Scientist: The starting design is a nanobody against an EthD family reductase.

The target sequence is: MSKKILTVFTEPVSPEREAEFDKWYSETHVPDVTAIPGVLSVRRFKLPDAEATGAGLADGRRYLAIYELDVDDTRKLDEEMTARITDGRFSMSDALTMDPAPVTVYWDEIPLP

The nanobody, numbered sequentially rather than by an antibody scheme, is: QVQLVETGGGLVQAGGSLRLSCAASGNTDNIFSMGWYRQAPGKQRELVAAIQVKDKKSYADSVQGRFTISRDNAKNAVYLQMNSLTPEDTAVYFCNAIDVEAWLGFSFGAYWGQGTQVTVSS

How does it sit?

Colleague: All structures and binding effects here are computed, with no experimental measurements behind them. The binder covers a target helix and the loop after it. In CDR3, V100 and A102 lie along the helix, F106 reaches target M81 and T104, and F108 joins F32 of CDR1 against target I85 and M92. CDR2 follows the loop, with Q52, K56 and S58 hydrogen bonding along target S91 to D94.

Scientist: If we swap in S33M, does the binder hold onto the target any differently?

Colleague: Yes, it is predicted to hold far better. This CDR1 serine has no steady contact, whereas methionine rests against target M92 and D94. Its long, flexible side chain probably fills unused space, outweighing the loss of K56's hydrogen bond to the target M92 backbone. This variant becomes the incumbent, the best design so far.

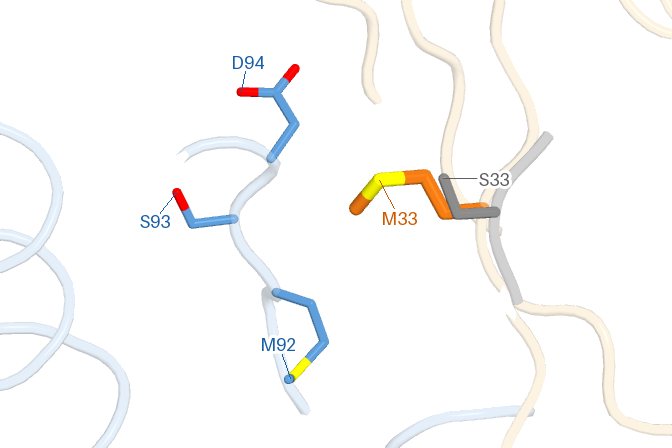
S33M near target M92, S93 and D94, with the old side chain gray, the new one orange and the target's residues blue. Only one of the repeated predictions is pictured each time, with dashes for its possible hydrogen bonds; the text goes by what most predictions agree on, which may be fewer bonds.

Scientist: In which direction does A110S push binding?

Colleague: Upward, in the prediction. Alanine at this CDR3 position only grazes target M98, while serine settles against it, and binder M33 now reaches target S93 too. The slightly larger side chain may make a snugger fit. The incumbent now carries S33M+A110S.

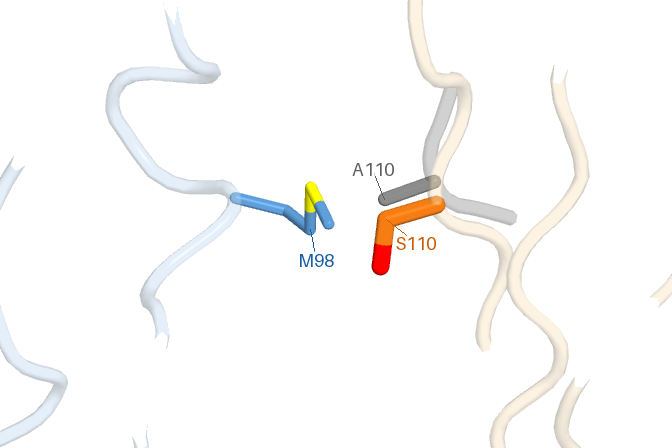
A110S beside target M98.

Scientist: Is V53P something I'd regret ordering, binding-wise?

Colleague: Probably; predicted binding gets worse. In CDR2, valine touches target T86 and G88, whereas proline touches D87 and G88. Binder N30 also loses target T86, though F32 picks it up. Proline's rigid ring may seat the loop less comfortably in this setting, and valine stays.

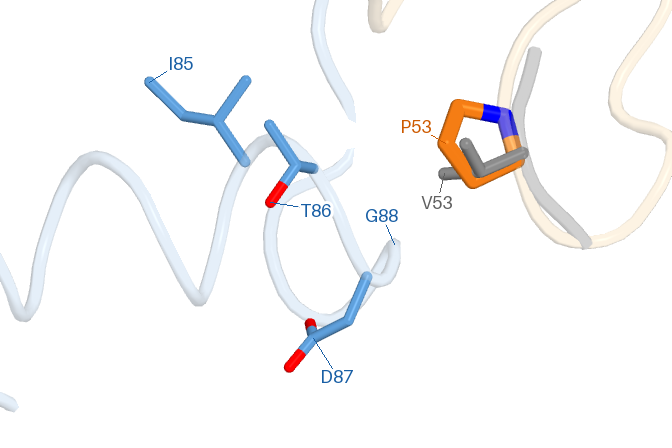
V53P alongside target I85, T86, D87 and G88.

Scientist: Does F108G change the binder's hold?

Colleague: Yes, the modelled hold is far weaker. This CDR3 phenylalanine nestles among target I85, M92, M98 and P102, a nonpolar patch well suited to an aromatic ring. Glycine has no side chain to offer it. The binder shifts, bringing W103 against target W24 and pulling M33 off target M92, which suggests the ring anchors the pose.

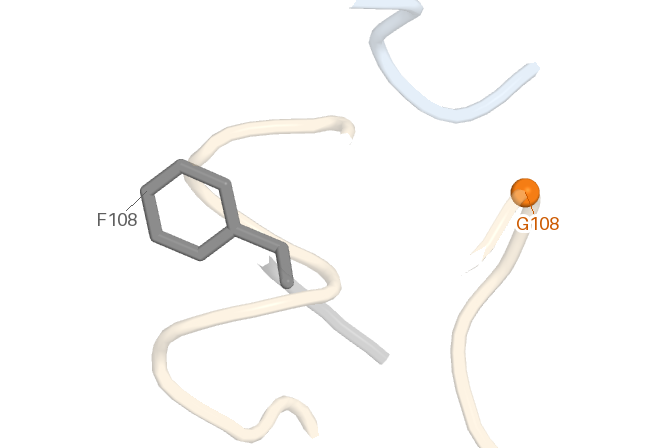
F108G, with the old binder laid onto the new pose and no target residue close enough to draw.

Scientist: Which way does F32Y+Q52R+A102L+S110R move binding?

Colleague: Sharply downward, by prediction. R110 gains a salt bridge to target D99 and a hydrogen bond to the M98 backbone. Y32 adds target M98, and L102 keeps alanine's partners. But R52 gives up glutamine's hydrogen bond to the target M92 backbone, and binder M33 leaves M92 too. No single mutation can be blamed, but a new salt bridge is evidently no guarantee of improvement.

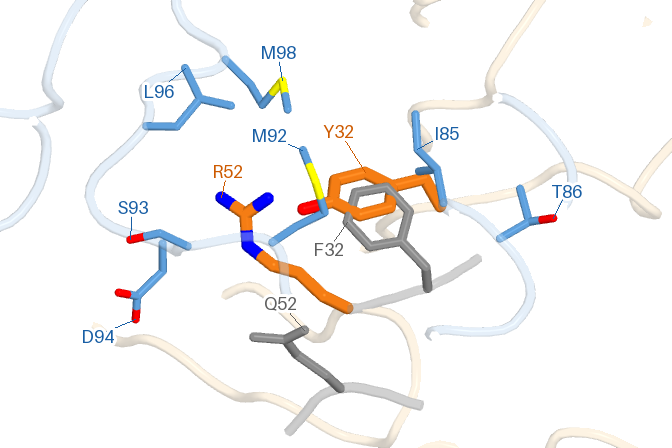
F32Y and Q52R near target I85, M92, D94 and M98.

Scientist: Would I regret ordering M33L+K54Y+F106Q+S110W?

Colleague: Probably; binding is expected to be far worse. No reliable pose emerges, so I can only say what is disturbed: M33 on target M92 to D94, K54 on target G88, F106 on the helix and S110 on target M98. Trading a nonpolar ring for polar glutamine could be costly, but this variant doesn't isolate that.

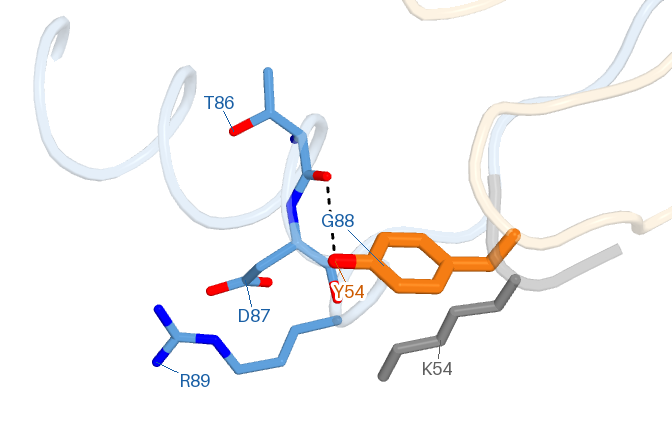
K54Y near target T86, D87, G88 and R89.

Scientist: With A102V swapped in, is the hold any different?

Colleague: Yes, it is predicted to weaken. Alanine lies against target D78 and E79 on the helix, while valine merely brushes T82, and binder F108 loses target M92. Branching so close to the backbone may nudge CDR3 out of place.

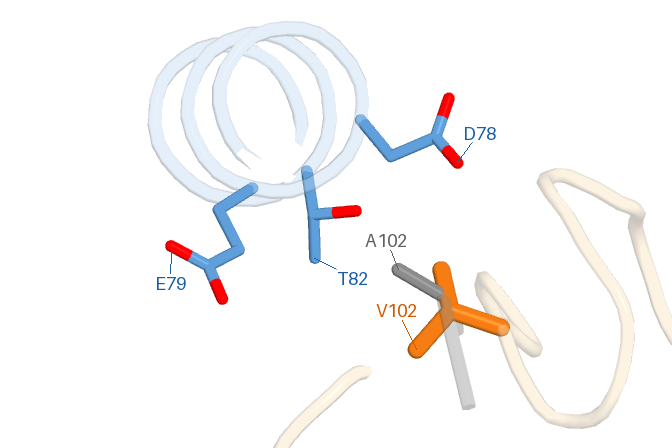
A102V beside target D78, E79 and T82.

Scientist: Where does N30I+S58I+E101Y+F106M send binding?

Colleague: Far downward in the computation, with no trustworthy pose. In the incumbent, N30 touches target T86, S58 hydrogen bonds to target D94, E101 skims target T82 and F106 lies on the helix. Isoleucine cannot make serine's hydrogen bond, but the contribution of each mutation is unresolved.

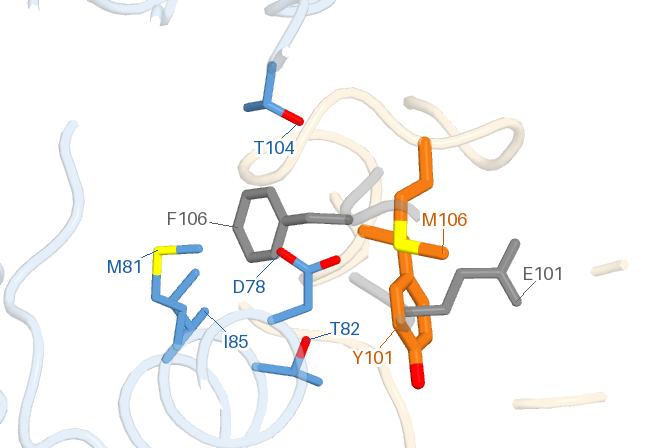
F106M and E101Y near target D78, M81, T82, I85 and T104, with the variant laid onto the earlier design's pose.

Scientist: And is F106M alone an order I'd regret?

Colleague: Probably; predicted binding is far worse. Phenylalanine spans target D78, M81, I85 and T104, with a backbone hydrogen bond to D78. Methionine keeps M81 and I85, but its backbone bonds to T104 instead. Binder M33 and A102 also shed contacts. Being hydrophobic seems insufficient here, and the broad, flat ring may matter.

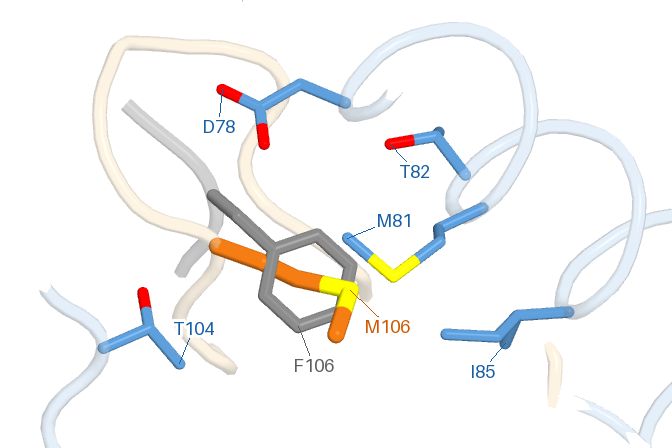
F106M among target D78, M81, T82, I85 and T104.

Scientist: Does the V100T variant hold on any differently?

Colleague: Not really; the prediction is about the same. Threonine has nearly valine's shape and rests on the same target residues, T82 and I85. This CDR3 position appears to tolerate a hydroxyl without profiting from it. The incumbent keeps valine.

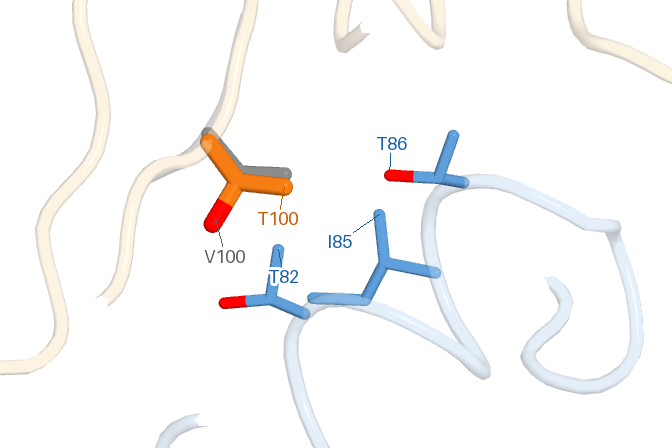
V100T near target T82, I85 and T86.

Scientist: In which direction does F32Y by itself push binding?

Colleague: Steeply downward, as modelled. Both rings sit against target I85 and M92, although with tyrosine present, binder F106 loses I85. The contacts hardly explain so large a drop. One possibility is that the added hydroxyl is poorly accommodated in this nonpolar cluster.

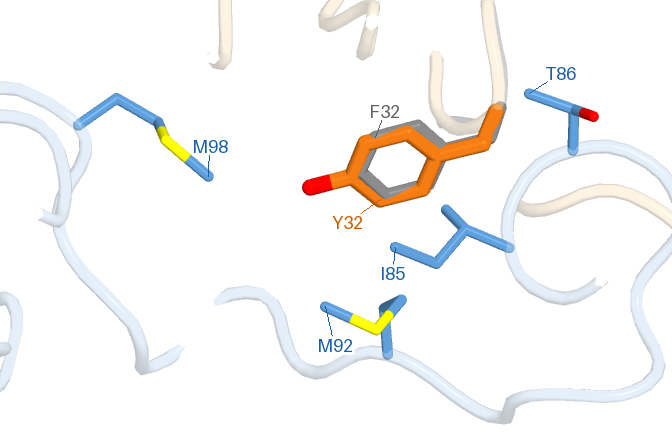
F32Y near target I85, T86, M92 and M98.

Scientist: Would S58L be a regrettable order?

Colleague: Probably; expected binding is far worse, and no dependable pose is found. Serine's small hydroxyl hydrogen bonds to target D94. Leucine removes that bond and would put nonpolar bulk beside a carboxylate, either of which could account for the result.

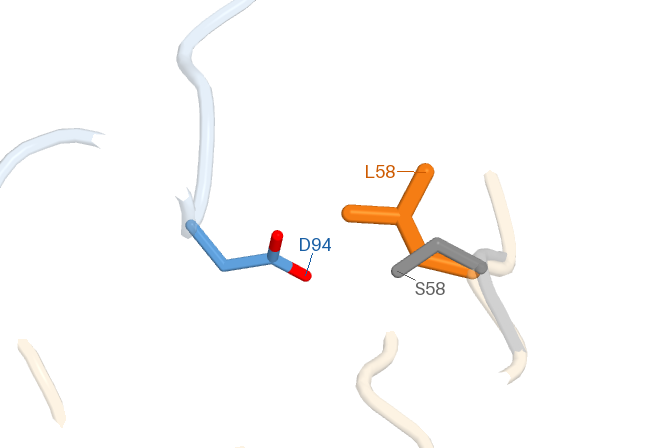
S58L near target D94, with the variant laid onto the earlier design's pose.

Scientist: If we swap in V53L, does the hold change?

Colleague: Yes, it is predicted to be far weaker. Leucine keeps valine's contacts with target T86 and G88 and adds D87, but binder S110 comes off target M98. The local contacts don't explain the loss, though extra bulk might tilt the binder. Touching more of the target need not mean fitting better.

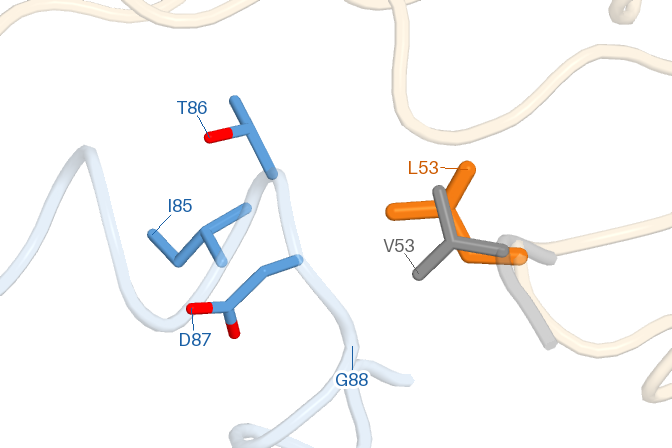
V53L alongside target I85, T86, D87 and G88.

Scientist: Which way does E101Q take binding?

Colleague: A long way down, in the prediction. Glutamate at this CDR3 position scarcely meets target T82, while glutamine hydrogen bonds to it. Yet the pose shifts: binder W103 lands on target W24, H29 and M92, and M33 loses M92 and S93. The negative charge may help maintain the incumbent's arrangement, though its own contacts don't show how.

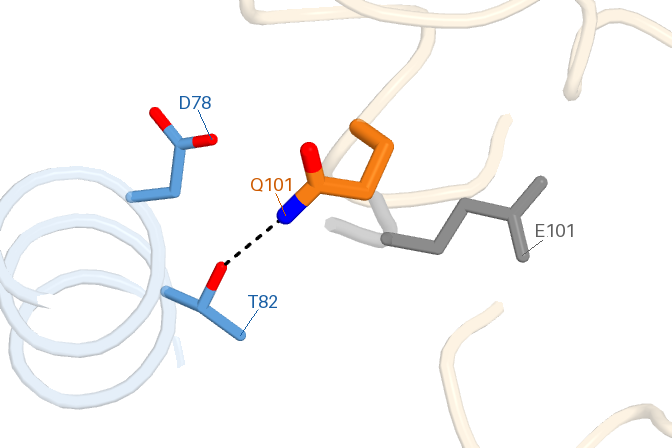
E101Q near target D78 and T82.

Scientist: Is V53P+K54S+F106L+S110A something I'd regret ordering?

Colleague: Probably; modelled binding falls greatly. P53 and S54 let go of the target loop around G88, A110 no longer holds target M98, and L106 keeps target D78 and T104 but loses M81 and I85. The binder moves, with W103 taking up target I85 and M92. Several supports vanish together, so I can't single one out.

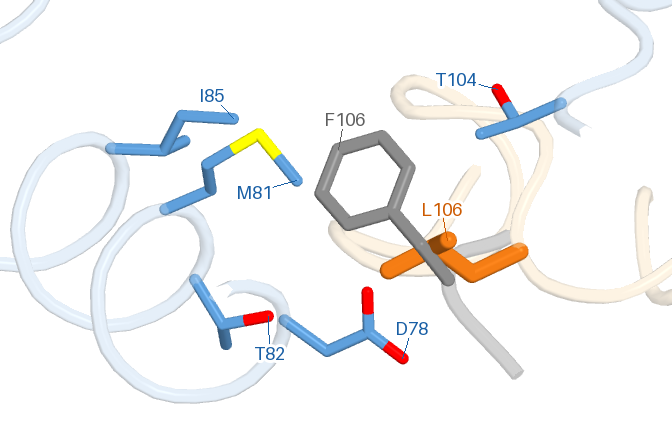
F106L among target D78, M81, T82, I85 and T104.

Scientist: Does K54M+S58T+V100P+A102S alter the hold?

Colleague: Yes, it is computed to be far poorer, with no convincing pose. The mutations affect CDR2's contacts with target G88 and D94 and CDR3's contacts along the helix. Threonine retains a hydroxyl but adds a branch, and proline constrains the backbone. Either might interfere, as might the other mutations.

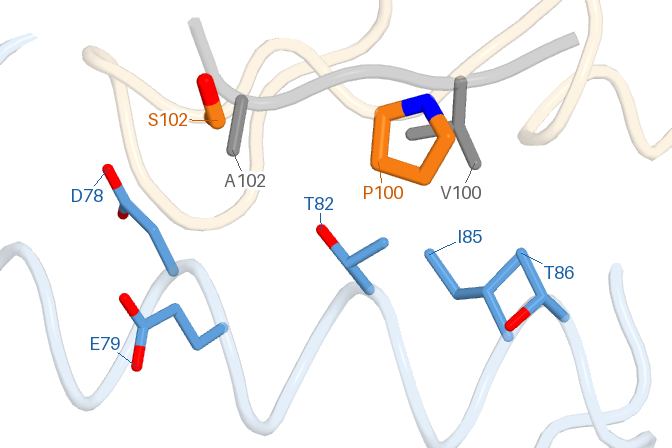
V100P and A102S near target D78, E79, T82, I85 and T86.

Scientist: In which direction does A50P+S58Y+F106Y+F108A push binding?

Colleague: Strongly downward, by prediction. P50 in CDR2 stays against target D94, but Y58 trades serine's hydrogen bond for contact with target R17. The binder's Y106 keeps target D78 and meets the target's own Y106, losing M81, I85 and T104. A108 leaves the nonpolar patch, and the pose shifts. That resembles F108G, although the other mutations may contribute.

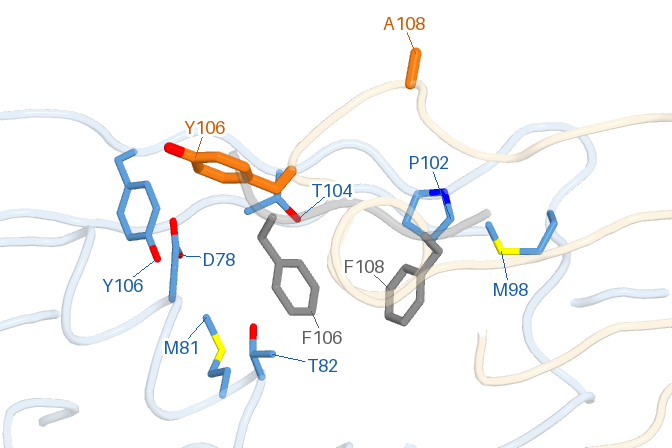
F106Y and F108A near target D78, M81, M98, P102, T104 and Y106.

Scientist: Would I regret ordering V53P+K54R+K56R+W103G?

Colleague: No, it is predicted to improve binding. Where K54 only touches target G88, R54 also hydrogen bonds to the D87 backbone and lies against R89, despite their like charges. R56 trades lysine's hydrogen bond with target S91 for one to the G88 backbone, and P53 again touches target D87 and G88. In CDR3, W103 has no steady contact, whereas the G103 backbone hydrogen bonds to target D78. Binder A102 and F106 gain target T82, though F106 loses I85.

Arginine's reach may suit the exposed loop backbone, and glycine may let CDR3 settle closer. Since V53P alone fares worse, context seems to matter, but no mutation can take individual credit. This variant becomes the incumbent.

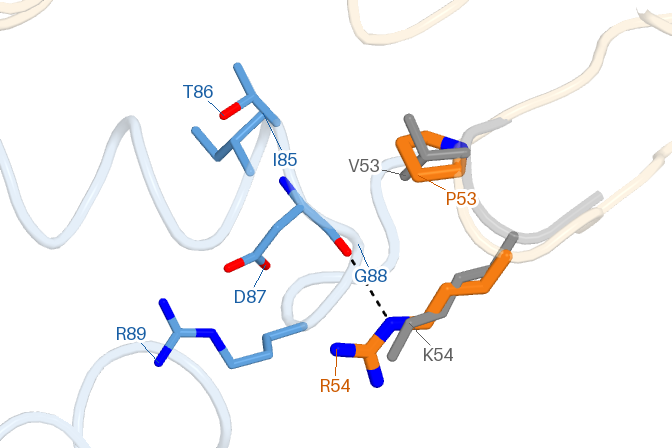
V53P and K54R alongside target I85, T86, D87, G88 and R89.

Scientist: Which design is best overall?

Colleague: That one, carrying S33M+V53P+K54R+K56R+W103G+A110S. It has a confidently modelled interface and is predicted to bind far better than the start.

Its sequence is: QVQLVETGGGLVQAGGSLRLSCAASGNTDNIFMMGWYRQAPGKQRELVAAIQPRDRKSYADSVQGRFTISRDNAKNAVYLQMNSLTPEDTAVYFCNAIDVEAGLGFSFGSYWGQGTQVTVSS

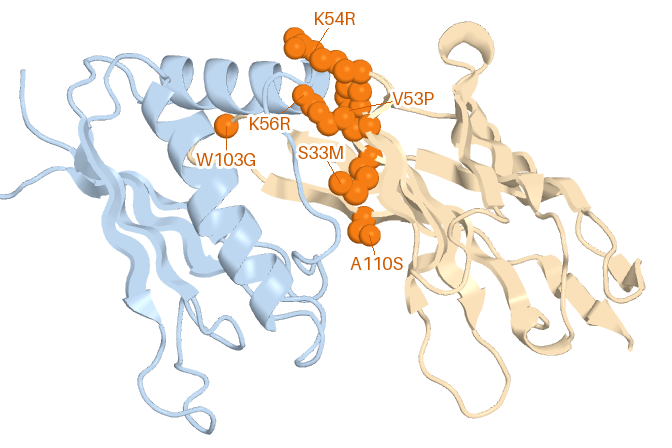
The whole final complex, with the target pale blue, the binder pale orange and side chains that differ from the start as orange spheres.

Scientist: So what does this target want from a binder?

Colleague: The predictions favor a nonpolar core with hydrogen bonds around it. Phenylalanines at binder positions 32, 106 and 108 cover target M81, I85, M92, M98 and P102, while methionine at 33 extends the cover across M92 and D94. Small residues suit the margins: alanine at 102, serine at 110, and valine or threonine at 100.

Along the target loop, they favor keeping binder Q52 against the M92 backbone and S58 against D94. Arginines at 54 and 56, proline at 53 and glycine at 103 are supported only as a set.

They argue against removing the ring at 106 or 108, adding a hydroxyl at 32, putting leucine at 53 or 58 or valine at 102, and replacing E101 with glutamine. A new contact is seldom favored when it comes at the expense of the packing around target I85 and M92.